Side-chain replacements in an antibody Fv against a DUF1330 domain-containing protein

The target, a DUF1330 domain-containing protein from Pseudomonadota: MSDKVYVIANFEISNSEEFRNYEKGFFGILKKHGGEFITFDDTPEKIEGEELKGRVAMWTFNSKNEFDSWYNDEEYQKLSKDHRHPNSVMHNLSVIKSLG

The starting Fv: VH: EVQLEESGPELVRPGTSVKISCKASGYTFKSDAVGWVKQRPGHGFEWIGDIYPDSGRTTNNEKFRGKAILTADTSSSTAYMQLSSLTSEDSAVYFCARFDFLELDDDYWGQGTSVTVSS VL: DIVLTQAAFSNPVTLGASASISCRSSKSLVLSDGFHLLYWYLQKPGQSPQLLIYQASDRDSGAPDRFSGSGSGTDFTLRISRVEAEDVGVYYCAQMTYVPYTFGGGTKLEIK

In silico complex, binder last:
């Protein structure tokens, strides 16, 4: 059985010009670890519950191990520290297991 | 100058295997993906898969599962693709290419390797 | 799989005129605000493909400045200003947003 995982992020972008430097590097490092981008939405529609603030983005990995290799990649951590952290507010970054 | 040099043309019998090499020079072989692409006469291109030489990690087109195996040898700066159980459908030109997904530009392609599977 | 649809032939053009080549994707290729992994390649007769445009609209440093790309989502266009004889060949769009990566069927540029 595949242990595919989904990643969900909800975050607000405070400096679009600088955040774009994070975006430029994000997809290449994602591909390096076998990740696949699914979607993003800048204006999610609230139906019930607490409002999501800002962008929601989703991507997948074929396993938790590949997620871990991506997240612990030194190039990714530097990209995130230099360009994501100073230019956004992360409200939620979560890994969700597939039902199989 | 970046160069990808593929091995020479192959004329092979059905049911056999062939291994195509792609020797890289002019850049650091380890960190960029080496992709493999099939072009049949009268057809467009089909992506076969990529390999990152430093990790050995591959991303593969499911259509080529069991058909193509990608490897790399960083000590010789060479990527390989082995095609197995050859049929006439495998007759094509096969390109290796360096894809730079971090910079998104500056692709480099080998000259192509012609494989002809005679029946 | 994402299908990229191209016409097999461009409208014939005279040397020095402009040409346009279209590519339509069966699914939106938008990754984030302004980012598409949509590429344009030229394969001249007897040669390997040559990258012209990456990210839908950015010209590769090796491509002449008369090539430009535009479009978003599902519809993309390659434009060639001042067509030259050396531009003859088959133009392919390719997407690397979704696995498996896919290519359009190619559009042959015709000079009348």
């Amino acid at each position: 059985m595949s242990d595919k995982v989904y990643v969900i992020a909800n975050f607000e972008i405070s400096n679009s010009e600088e955040f774009r430097n994070y975006e430029k590097g994000f997809f290449g490092i994602l591909k390096k670890h076998g990740g696949e981008f699914i979607t993003f939405d800048d204006t999610p529609e609230k139906i019930e519950g607490e409002e999501l603030k800002g962008r929601v983005a989703m991507w997948t990995f074929n396993s938790k191990n590949e997620f871990d290799s991506w997240y612990n990649d030194e190039e990714y951590q530097k990209l995130s520290k230099d360009h994501r952290h100073p230019n956004s507010v992360m409200h939620n970054l979560s890994v969700i297991k597939s039902l199989g | 100058e970046v160069q990808l040099e593929e091995s020479g043309p192959e004329l092979v019998r059905p049911g056999t295997s062939v291994k195509i090499s792609c020797k890289a020079s002019g850049y650091t072989f380890k960190s960029d993906a080496v992709g493999w692409v099939k072009q049949r006469p009268g057809h467009g291109f089909e992506w076969i898969g990529d390999i990152y030489p430093d990790s050995g990690r591959t991303t593969n087109n499911e259509k080529f599962r069991g058909k193509a195996i990608l490897t790399a040898d960083t000590s010789s700066s060479t990527a390989y693709m082995q095609l197995s159980s050859l049929t006439s459908e495998d007759s094509a030109v096969y390109f290796c290419a360096r894809f730079d997904f971090l910079e998104l530009d500056d692709d480099y392609w080998g000259q192509g390797t012609s494989v002809t599977v005679s029946s | 799989d994402i299908v990229l649809t191209q016409a097999a032939f461009s409208n014939p053009v005279t040397l020095g005129a402009s040409a346009s080549i279209s590519c339509r994707s069966s699914k939106s290729l938008v990754l984030s605000d302004g980012f598409h992994l949509l590429y344009w390649y030229l394969q001249k007769p007897g040669q390997s493909p040559q990258l012209l445009i990456y990210q839908a609209s950015d010209r590769d440093s090796g491509a002449p400045d008369r090539f430009s790309g535009s479009g978003s989502g599902t519809d993309f266009t390659l434009r060639i200003s001042r067509v030259e004889a050396e531009d003859v060949g088959v133009y392919y769009c390719a997407q690397m947003t979704y696995v498996p990566y896919t290519f359009g069927g190619g559009t042959k540029l015709e000079i009348k």

The site spans a target helix carrying Arg20, Glu23, Lys24, Phe27, Lys31 and Lys32, and a strand carrying Phe37 and Phe40. At the start, light-chain CDR-L1 covers the phenylalanines, CDR-L3 hydrogen-bonds to target Lys31, and heavy-chain CDR-H2 and CDR-H3 gather around the end of the helix. Numbering is sequential along each chain and follows no antibody scheme.

All structures and effects on binding here are computed, and none has been tested by experiment. Each candidate is made from the current lead, initially the starting Fv.

Q: Would heavy-chain R57H leave the Fv binding the target any differently from the current lead?

A: Yes, it is predicted to bind more weakly. In CDR-H2, Arg57 hydrogen-bonds to the backbone of target Lys32, rests against His33 and forms a salt bridge with Glu66. Histidine is shorter and mostly neutral, so it probably cannot do the same work, although the candidate has no reliable pose to confirm this. Arg57 stays.

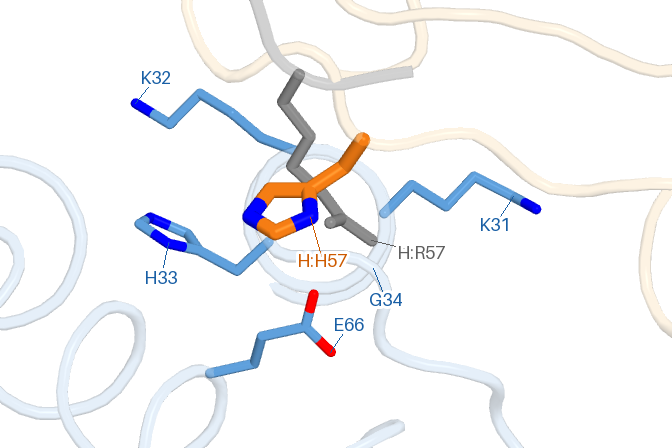
Heavy-chain R57H, with the old side chain gray, the new one orange, and target residues including Lys32, His33 and Glu66 blue. Dashes in these pictures mark polar contacts in a single prediction; some don't hold up in repeat predictions, and the text doesn't count them.

Q: Does heavy-chain F101E together with light-chain D33S hurt binding?

A: Yes, the pair hurts predicted binding and is dropped. In the current lead, CDR-H3 Phe101 lies against target Lys31, and the backbone of CDR-L1 Asp33 hydrogen-bonds to target Arg20. The candidate cannot be placed with confidence. Losing the aromatic surface may matter, but the two effects cannot be separated.

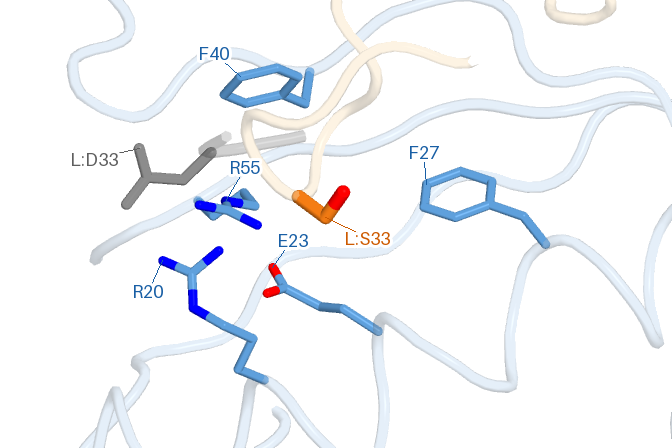
Light-chain D33S laid onto the earlier design's pose, near target Arg20, Glu23, Phe40 and Arg55.

Q: How would you characterise the impact of light-chain Y98F on the bound state?

A: The modelled bound state is about as stable as before. Tyr98 in CDR-L3 has no consistent contact, whereas phenylalanine, lacking the hydroxyl, settles against target Phe37 and Ile38. The light chain gains further packing nearby, but heavy-chain Leu102 leaves target Ile29, perhaps offsetting the gains. The replacement is not kept.

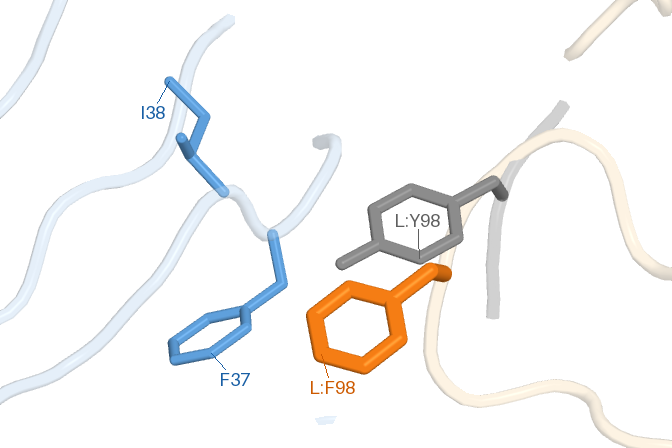
Light-chain Y98F beside target Phe37 and Ile38.

Q: Would light-chain S32A help or hurt the interaction with the target?

A: Neither, really, according to the prediction. Ser32 in CDR-L1 touches target Phe27 and Phe40, while alanine touches Phe37 and Phe40. Either small side chain seems to fit, suggesting that the hydroxyl contributes little in this design. Serine remains.

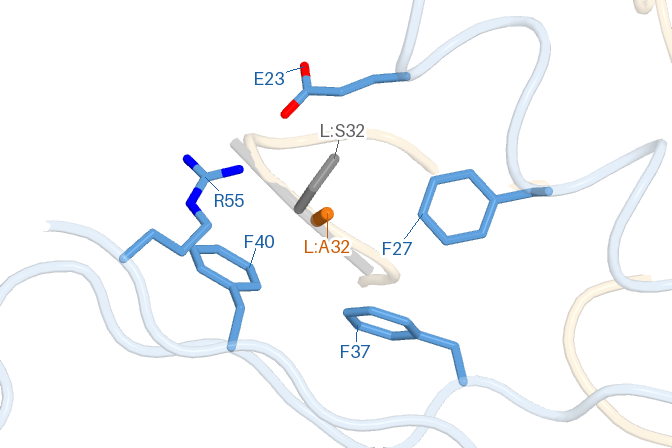
Light-chain S32A among target Phe27, Phe37 and Phe40.

Q: Would heavy-chain F101W with light-chain L31E make the Fv bind any differently?

A: Yes, weaker binding is expected, and neither is kept. Heavy-chain Phe101 meets target Lys31, and CDR-L1 Leu31 sits against target Phe27 and Phe37, but no dependable pose emerges for their replacements. Burying a carboxylate between aromatic rings is a plausible cost, though the bulkier tryptophan could also contribute.

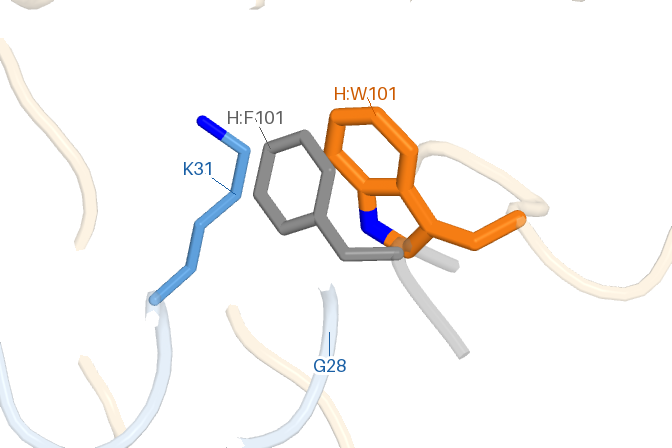
Heavy-chain F101W laid onto the earlier design's pose, with target Gly28 and Lys31.

Q: Does light-chain L31I hurt binding?

A: No, it is predicted to help. Isoleucine keeps leucine's contacts with target Phe27 and Phe37, and light-chain Leu37 now reaches target Phe27 too. Moving the branch closer to the backbone preserves the hydrophobic character and may let this version of the loop sit more snugly. This candidate becomes the current lead.

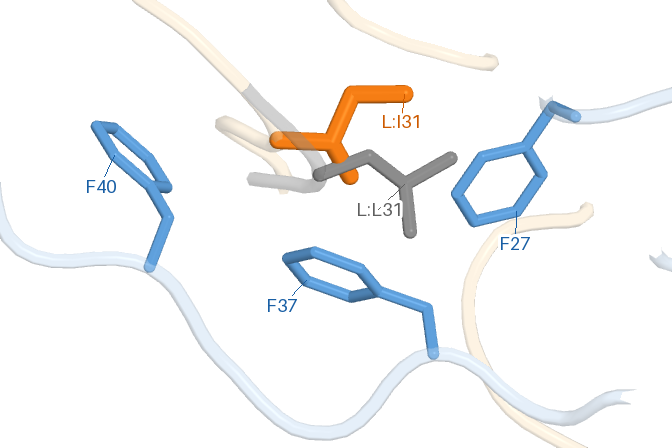
Light-chain L31I with target Phe27, Phe37 and Phe40.

Q: What impact does light-chain I31V have on the bound state?

A: The computed bound state is greatly stabilised. Valine, one carbon smaller, still meets target Phe27 and Phe37. Neighbouring light-chain Ser32 gains a hydrogen bond to target Arg55, while heavy-chain Arg57 loses its salt bridge to target Glu66. The smaller residue may suit the loop as it stands, though these contacts hardly explain so large a gain. Val31 is carried forward.

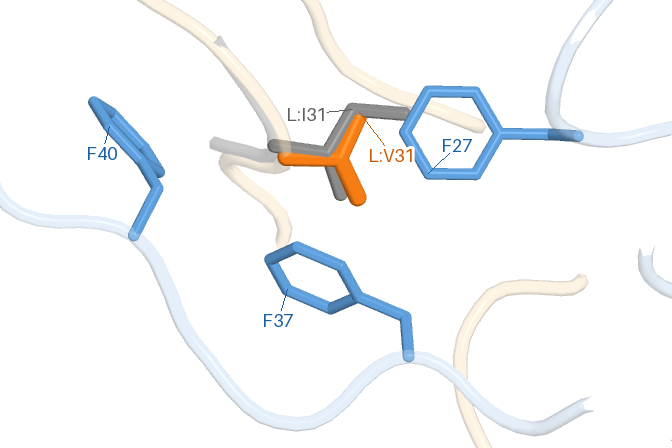
Light-chain I31V with target Phe27, Phe37 and Phe40.

Q: Would heavy-chain R57L help or hurt the interaction?

A: It would hurt badly, by prediction. In the current lead, Arg57 hydrogen-bonds to the backbone of target Lys31 and Lys32 and leans on His33. Leucine's side chain cannot make such bonds, and it ends up against target Ile13 and Ser16 in a shifted pose. Light-chain Val31 also loses target Phe37, and light-chain Ser32 loses target Arg55, suggesting that the arginine helps position the whole Fv. Arg57 is retained.

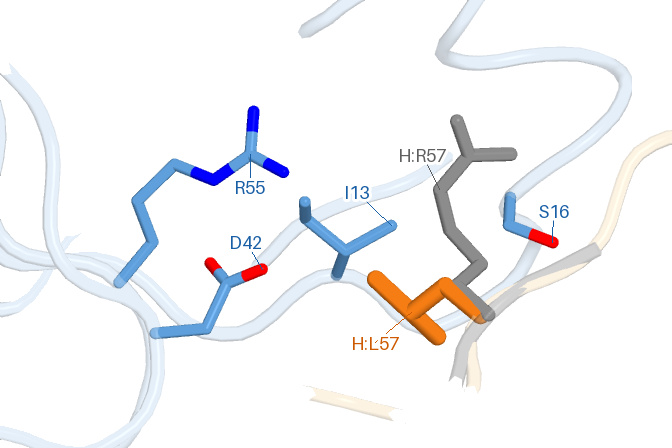
Heavy-chain R57L, with the old binder laid onto the new pose, and target Ile13, Ser16, Asp42 and Arg55.

Q: Would heavy-chain R57Y change how the Fv binds compared with the current lead?

A: Yes, it is expected to bind far more weakly, and it is set aside. No trustworthy pose is found. Tyrosine offers bulk and a hydroxyl, but its rigid ring probably cannot reproduce arginine's flexible reach to the backbone of target Lys31 and Lys32, where the end of a helix tends to welcome positive charge.

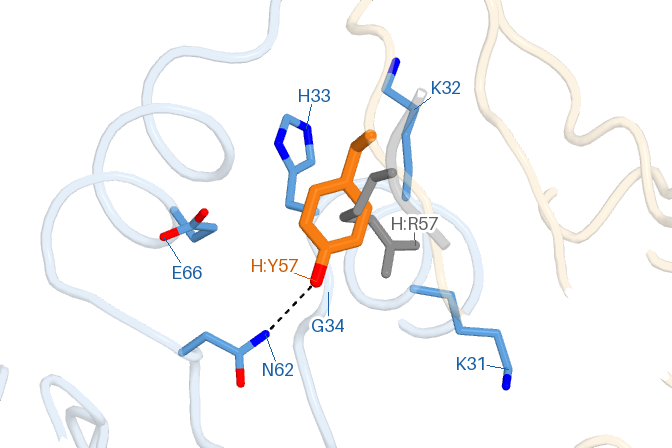
Heavy-chain R57Y with target Lys31, Lys32, His33 and Glu66.

Q: Does light-chain F35D hurt binding?

A: Yes, predicted binding suffers greatly. Phe35 in CDR-L1 lies across target Arg20, Glu23, Lys24 and Phe27. Aspartate gives up that broad surface and puts a negative charge near target Glu23, while light-chain Ser32 loses its hydrogen bonds to target Glu23 and Arg55. Lost packing, compounded by repulsion, is the likely cause. Phe35 stays.

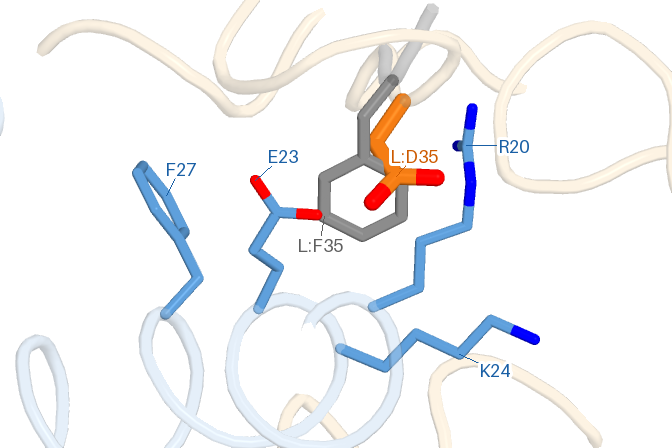
Light-chain F35D with target Arg20, Glu23, Lys24 and Phe27.

Q: How would you characterise the effect of light-chain F35H on the bound state?

A: The modelled bound state is strongly destabilised, so the current lead stands. The candidate's placement is too uncertain to assign contacts. Histidine keeps a ring and avoids negative charge, but it is smaller and more polar, which suggests that the patch around target Phe27 needs phenylalanine's hydrophobic face.

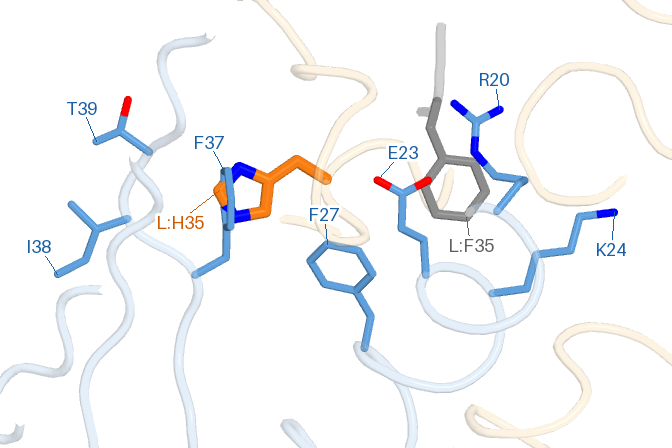
Light-chain F35H laid onto the earlier design's pose, with target residues including Arg20, Glu23, Lys24 and Phe27.

Q: Would heavy-chain F101Y combined with light-chain D33P help or hurt the interaction?

A: The pair is predicted to help. The heavy-chain ring moves from target Gly28 and Lys31 to Ile29 and Lys32, and heavy-chain Asp54 gains a salt bridge to target Lys32. Light-chain Pro33 keeps the backbone hydrogen bond to target Arg20, removes a negative charge near target Asp42, and nestles against target Phe40 and Arg55.

Less repulsion, added packing and a stiffer loop may outweigh what is lost: the hydrogen bond from light-chain Ser32 to target Arg55 and a salt bridge from light-chain Asp58 to target Lys24. Neither replacement can be credited alone, and both enter the current lead.

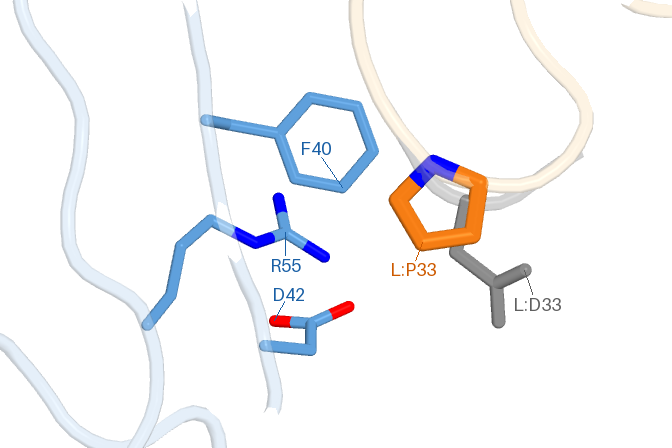
Light-chain D33P with target Phe40, Asp42 and Arg55.

Q: Would heavy-chain Y52W leave the Fv binding any differently?

A: No, predicted binding is essentially the same. Tyr52 in CDR-H2 rests on target Lys32, and the larger tryptophan reaches Lys31 as well. However, heavy-chain Asp54 loses its salt bridge, and heavy-chain Tyr101 exchanges target Ile29 and Lys32 for Lys31. The extra bulk appears merely to redistribute contacts, and it is not adopted.

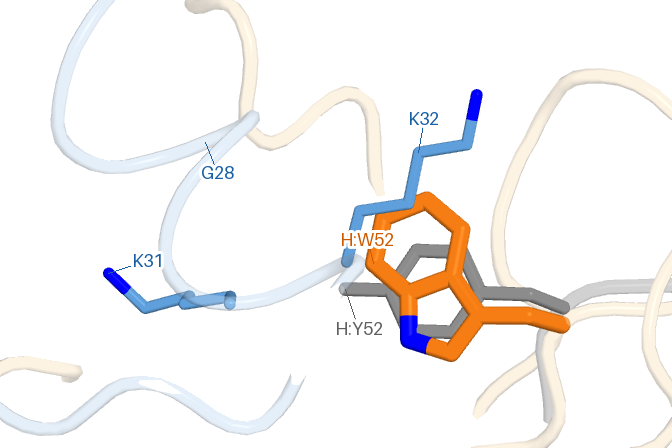
Heavy-chain Y52W with target Gly28, Lys31 and Lys32.

Q: Does light-chain V31L hurt binding?

A: No, computed binding is essentially unchanged. Both residues contact target Phe27 and Phe37, with gains and losses elsewhere. This restores the starting leucine, so valine's earlier advantage seems to depend on its surroundings, which now include light-chain Pro33 and heavy-chain Tyr101. A simple rule that smaller is better would not fit. Val31 remains.

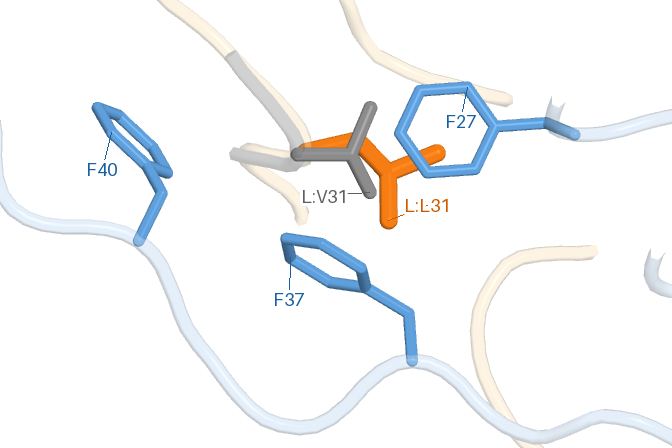
Light-chain V31L with target Phe27, Phe37 and Phe40.

Q: What does light-chain V30L do to the bound state?

A: Its predicted stability is practically unaltered. Valine and leucine at this CDR-L1 position both lie against target Phe40, so the extra carbon finds no new partner. A hydrogen bond appears between heavy-chain Ser31 and target Lys32 without evident benefit. The current lead keeps valine.

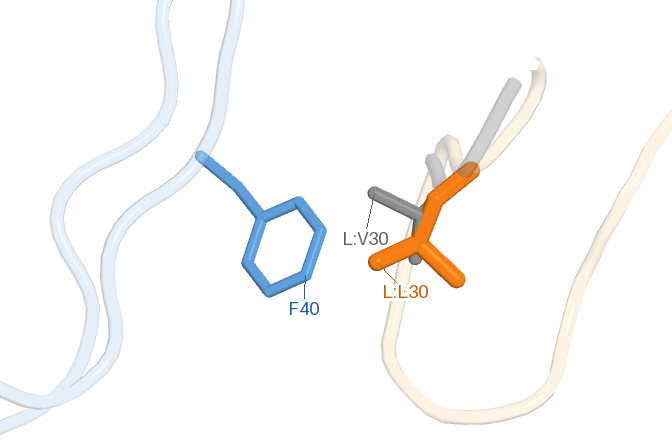
Light-chain V30L beside target Phe40.

Q: Would heavy-chain S55E help or hurt the interaction?

A: Neither, as modelled. Ser55 in CDR-H2 makes no lasting contact, and glutamate only grazes target Lys32 and His33. A carboxylate near lysine looks attractive, but no salt bridge forms, perhaps because the side chain remains largely in water. It is not carried forward.

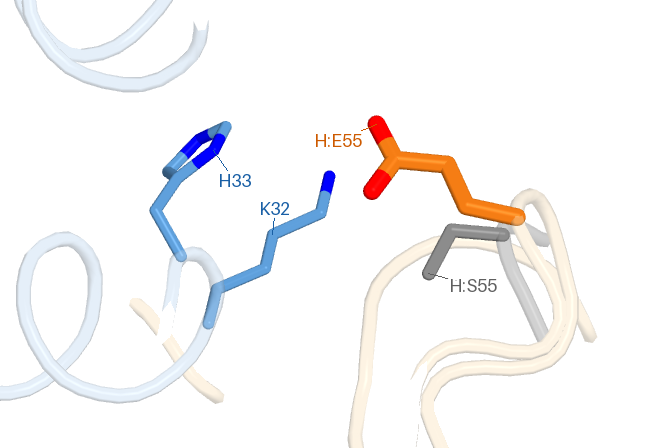
Heavy-chain S55E with target Lys32 and His33.

Q: Would heavy-chain L104Y make binding any different from that of the current lead?

A: No, essentially no difference is expected. Leu104 in CDR-H3 covers target Phe27, Gly28 and Lys31, whereas tyrosine lies against Lys24. Heavy-chain Tyr101 shifts to target Lys31, and the heavy-chain Asp54 salt bridge disappears. The helix seems to accept either packing arrangement, and leucine stays.

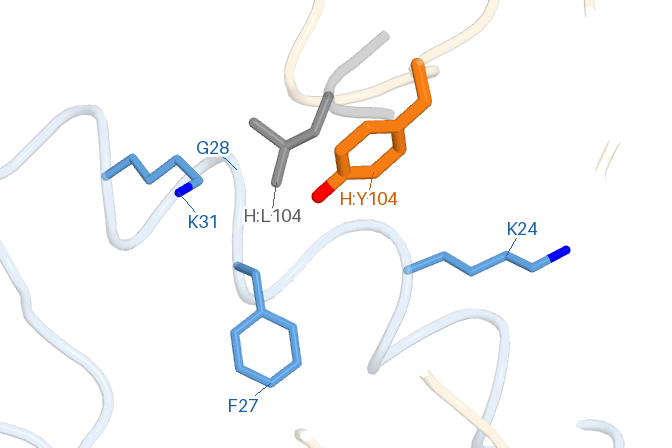
Heavy-chain L104Y with target Lys24, Phe27, Gly28 and Lys31.

Q: Do light-chain S32D and T97F together hurt binding?

A: Yes, they are predicted to hurt it severely. Ser32 hydrogen-bonds to target Glu23, whereas aspartate brings a like charge beside it, despite gaining a salt bridge to target Arg55. In CDR-L3, Thr97 only brushes the target, while phenylalanine presses against target Phe27 and Phe37. Heavy-chain Asp54 and Tyr101 both lose target Lys32. Repulsion, crowding or both could be responsible, and neither replacement is kept.

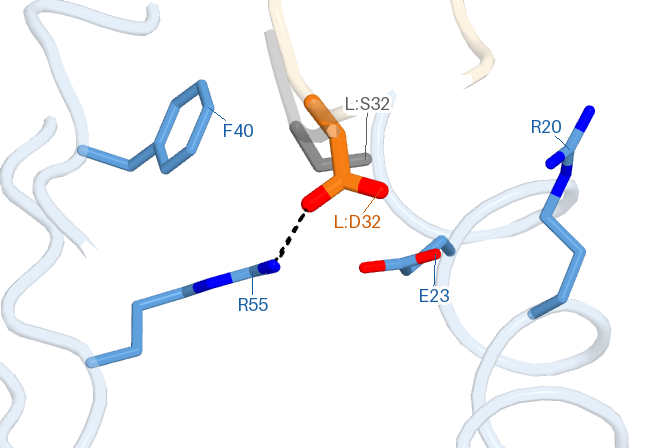
Light-chain S32D with target Arg20, Glu23, Phe40 and Arg55.

The best design overall carries heavy-chain F101Y and light-chain L31V and D33P, and it is predicted to bind far better than the starting Fv.

Its sequence: VH: EVQLEESGPELVRPGTSVKISCKASGYTFKSDAVGWVKQRPGHGFEWIGDIYPDSGRTTNNEKFRGKAILTADTSSSTAYMQLSSLTSEDSAVYFCARFDYLELDDDYWGQGTSVTVSS VL: DIVLTQAAFSNPVTLGASASISCRSSKSLVVSPGFHLLYWYLQKPGQSPQLLIYQASDRDSGAPDRFSGSGSGTDFTLRISRVEAEDVGVYYCAQMTYVPYTFGGGTKLEIK

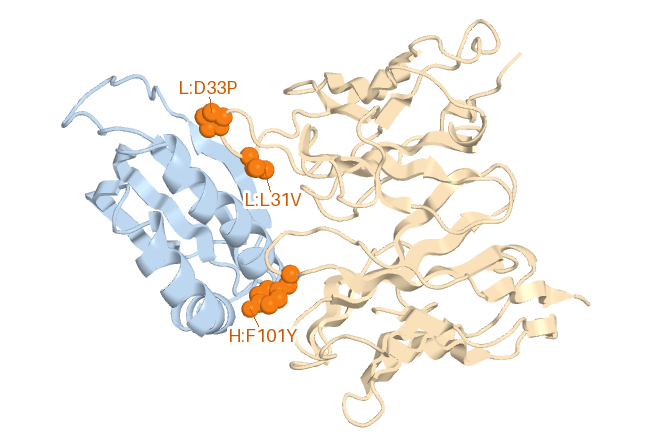
The whole final complex, with the target pale blue, the binder pale orange, and side chains that differ from the start as orange spheres.

For this target, the predictions favor a hydrophobic CDR-L1 over target Phe27, Phe37 and Phe40. That means aliphatic residues at light-chain positions 30 and 31, with valine at 31 matching or beating the alternatives tried, and phenylalanine at 35. Light-chain position 32 suits a small neutral residue, and Pro33 is favored in combination with heavy-chain Tyr101.

At the end of the target helix, the predictions favor arginine at heavy-chain position 57, where it can hydrogen-bond to the backbone. Aromatic or aliphatic side chains at heavy-chain positions 52, 101 and 104 supply the surrounding packing, while light-chain Met96 and Tyr101 hydrogen-bond to target Lys31.

The changes to avoid are replacing heavy-chain Arg57 and making light-chain position 35 polar. Adding negative charge to CDR-L1 near target Glu23 or the phenylalanines also looks unfavorable, though some of that evidence comes from paired replacements. Simply enlarging heavy-chain residues 52, 55 or 104, or light-chain residue 30, brings no predicted gain.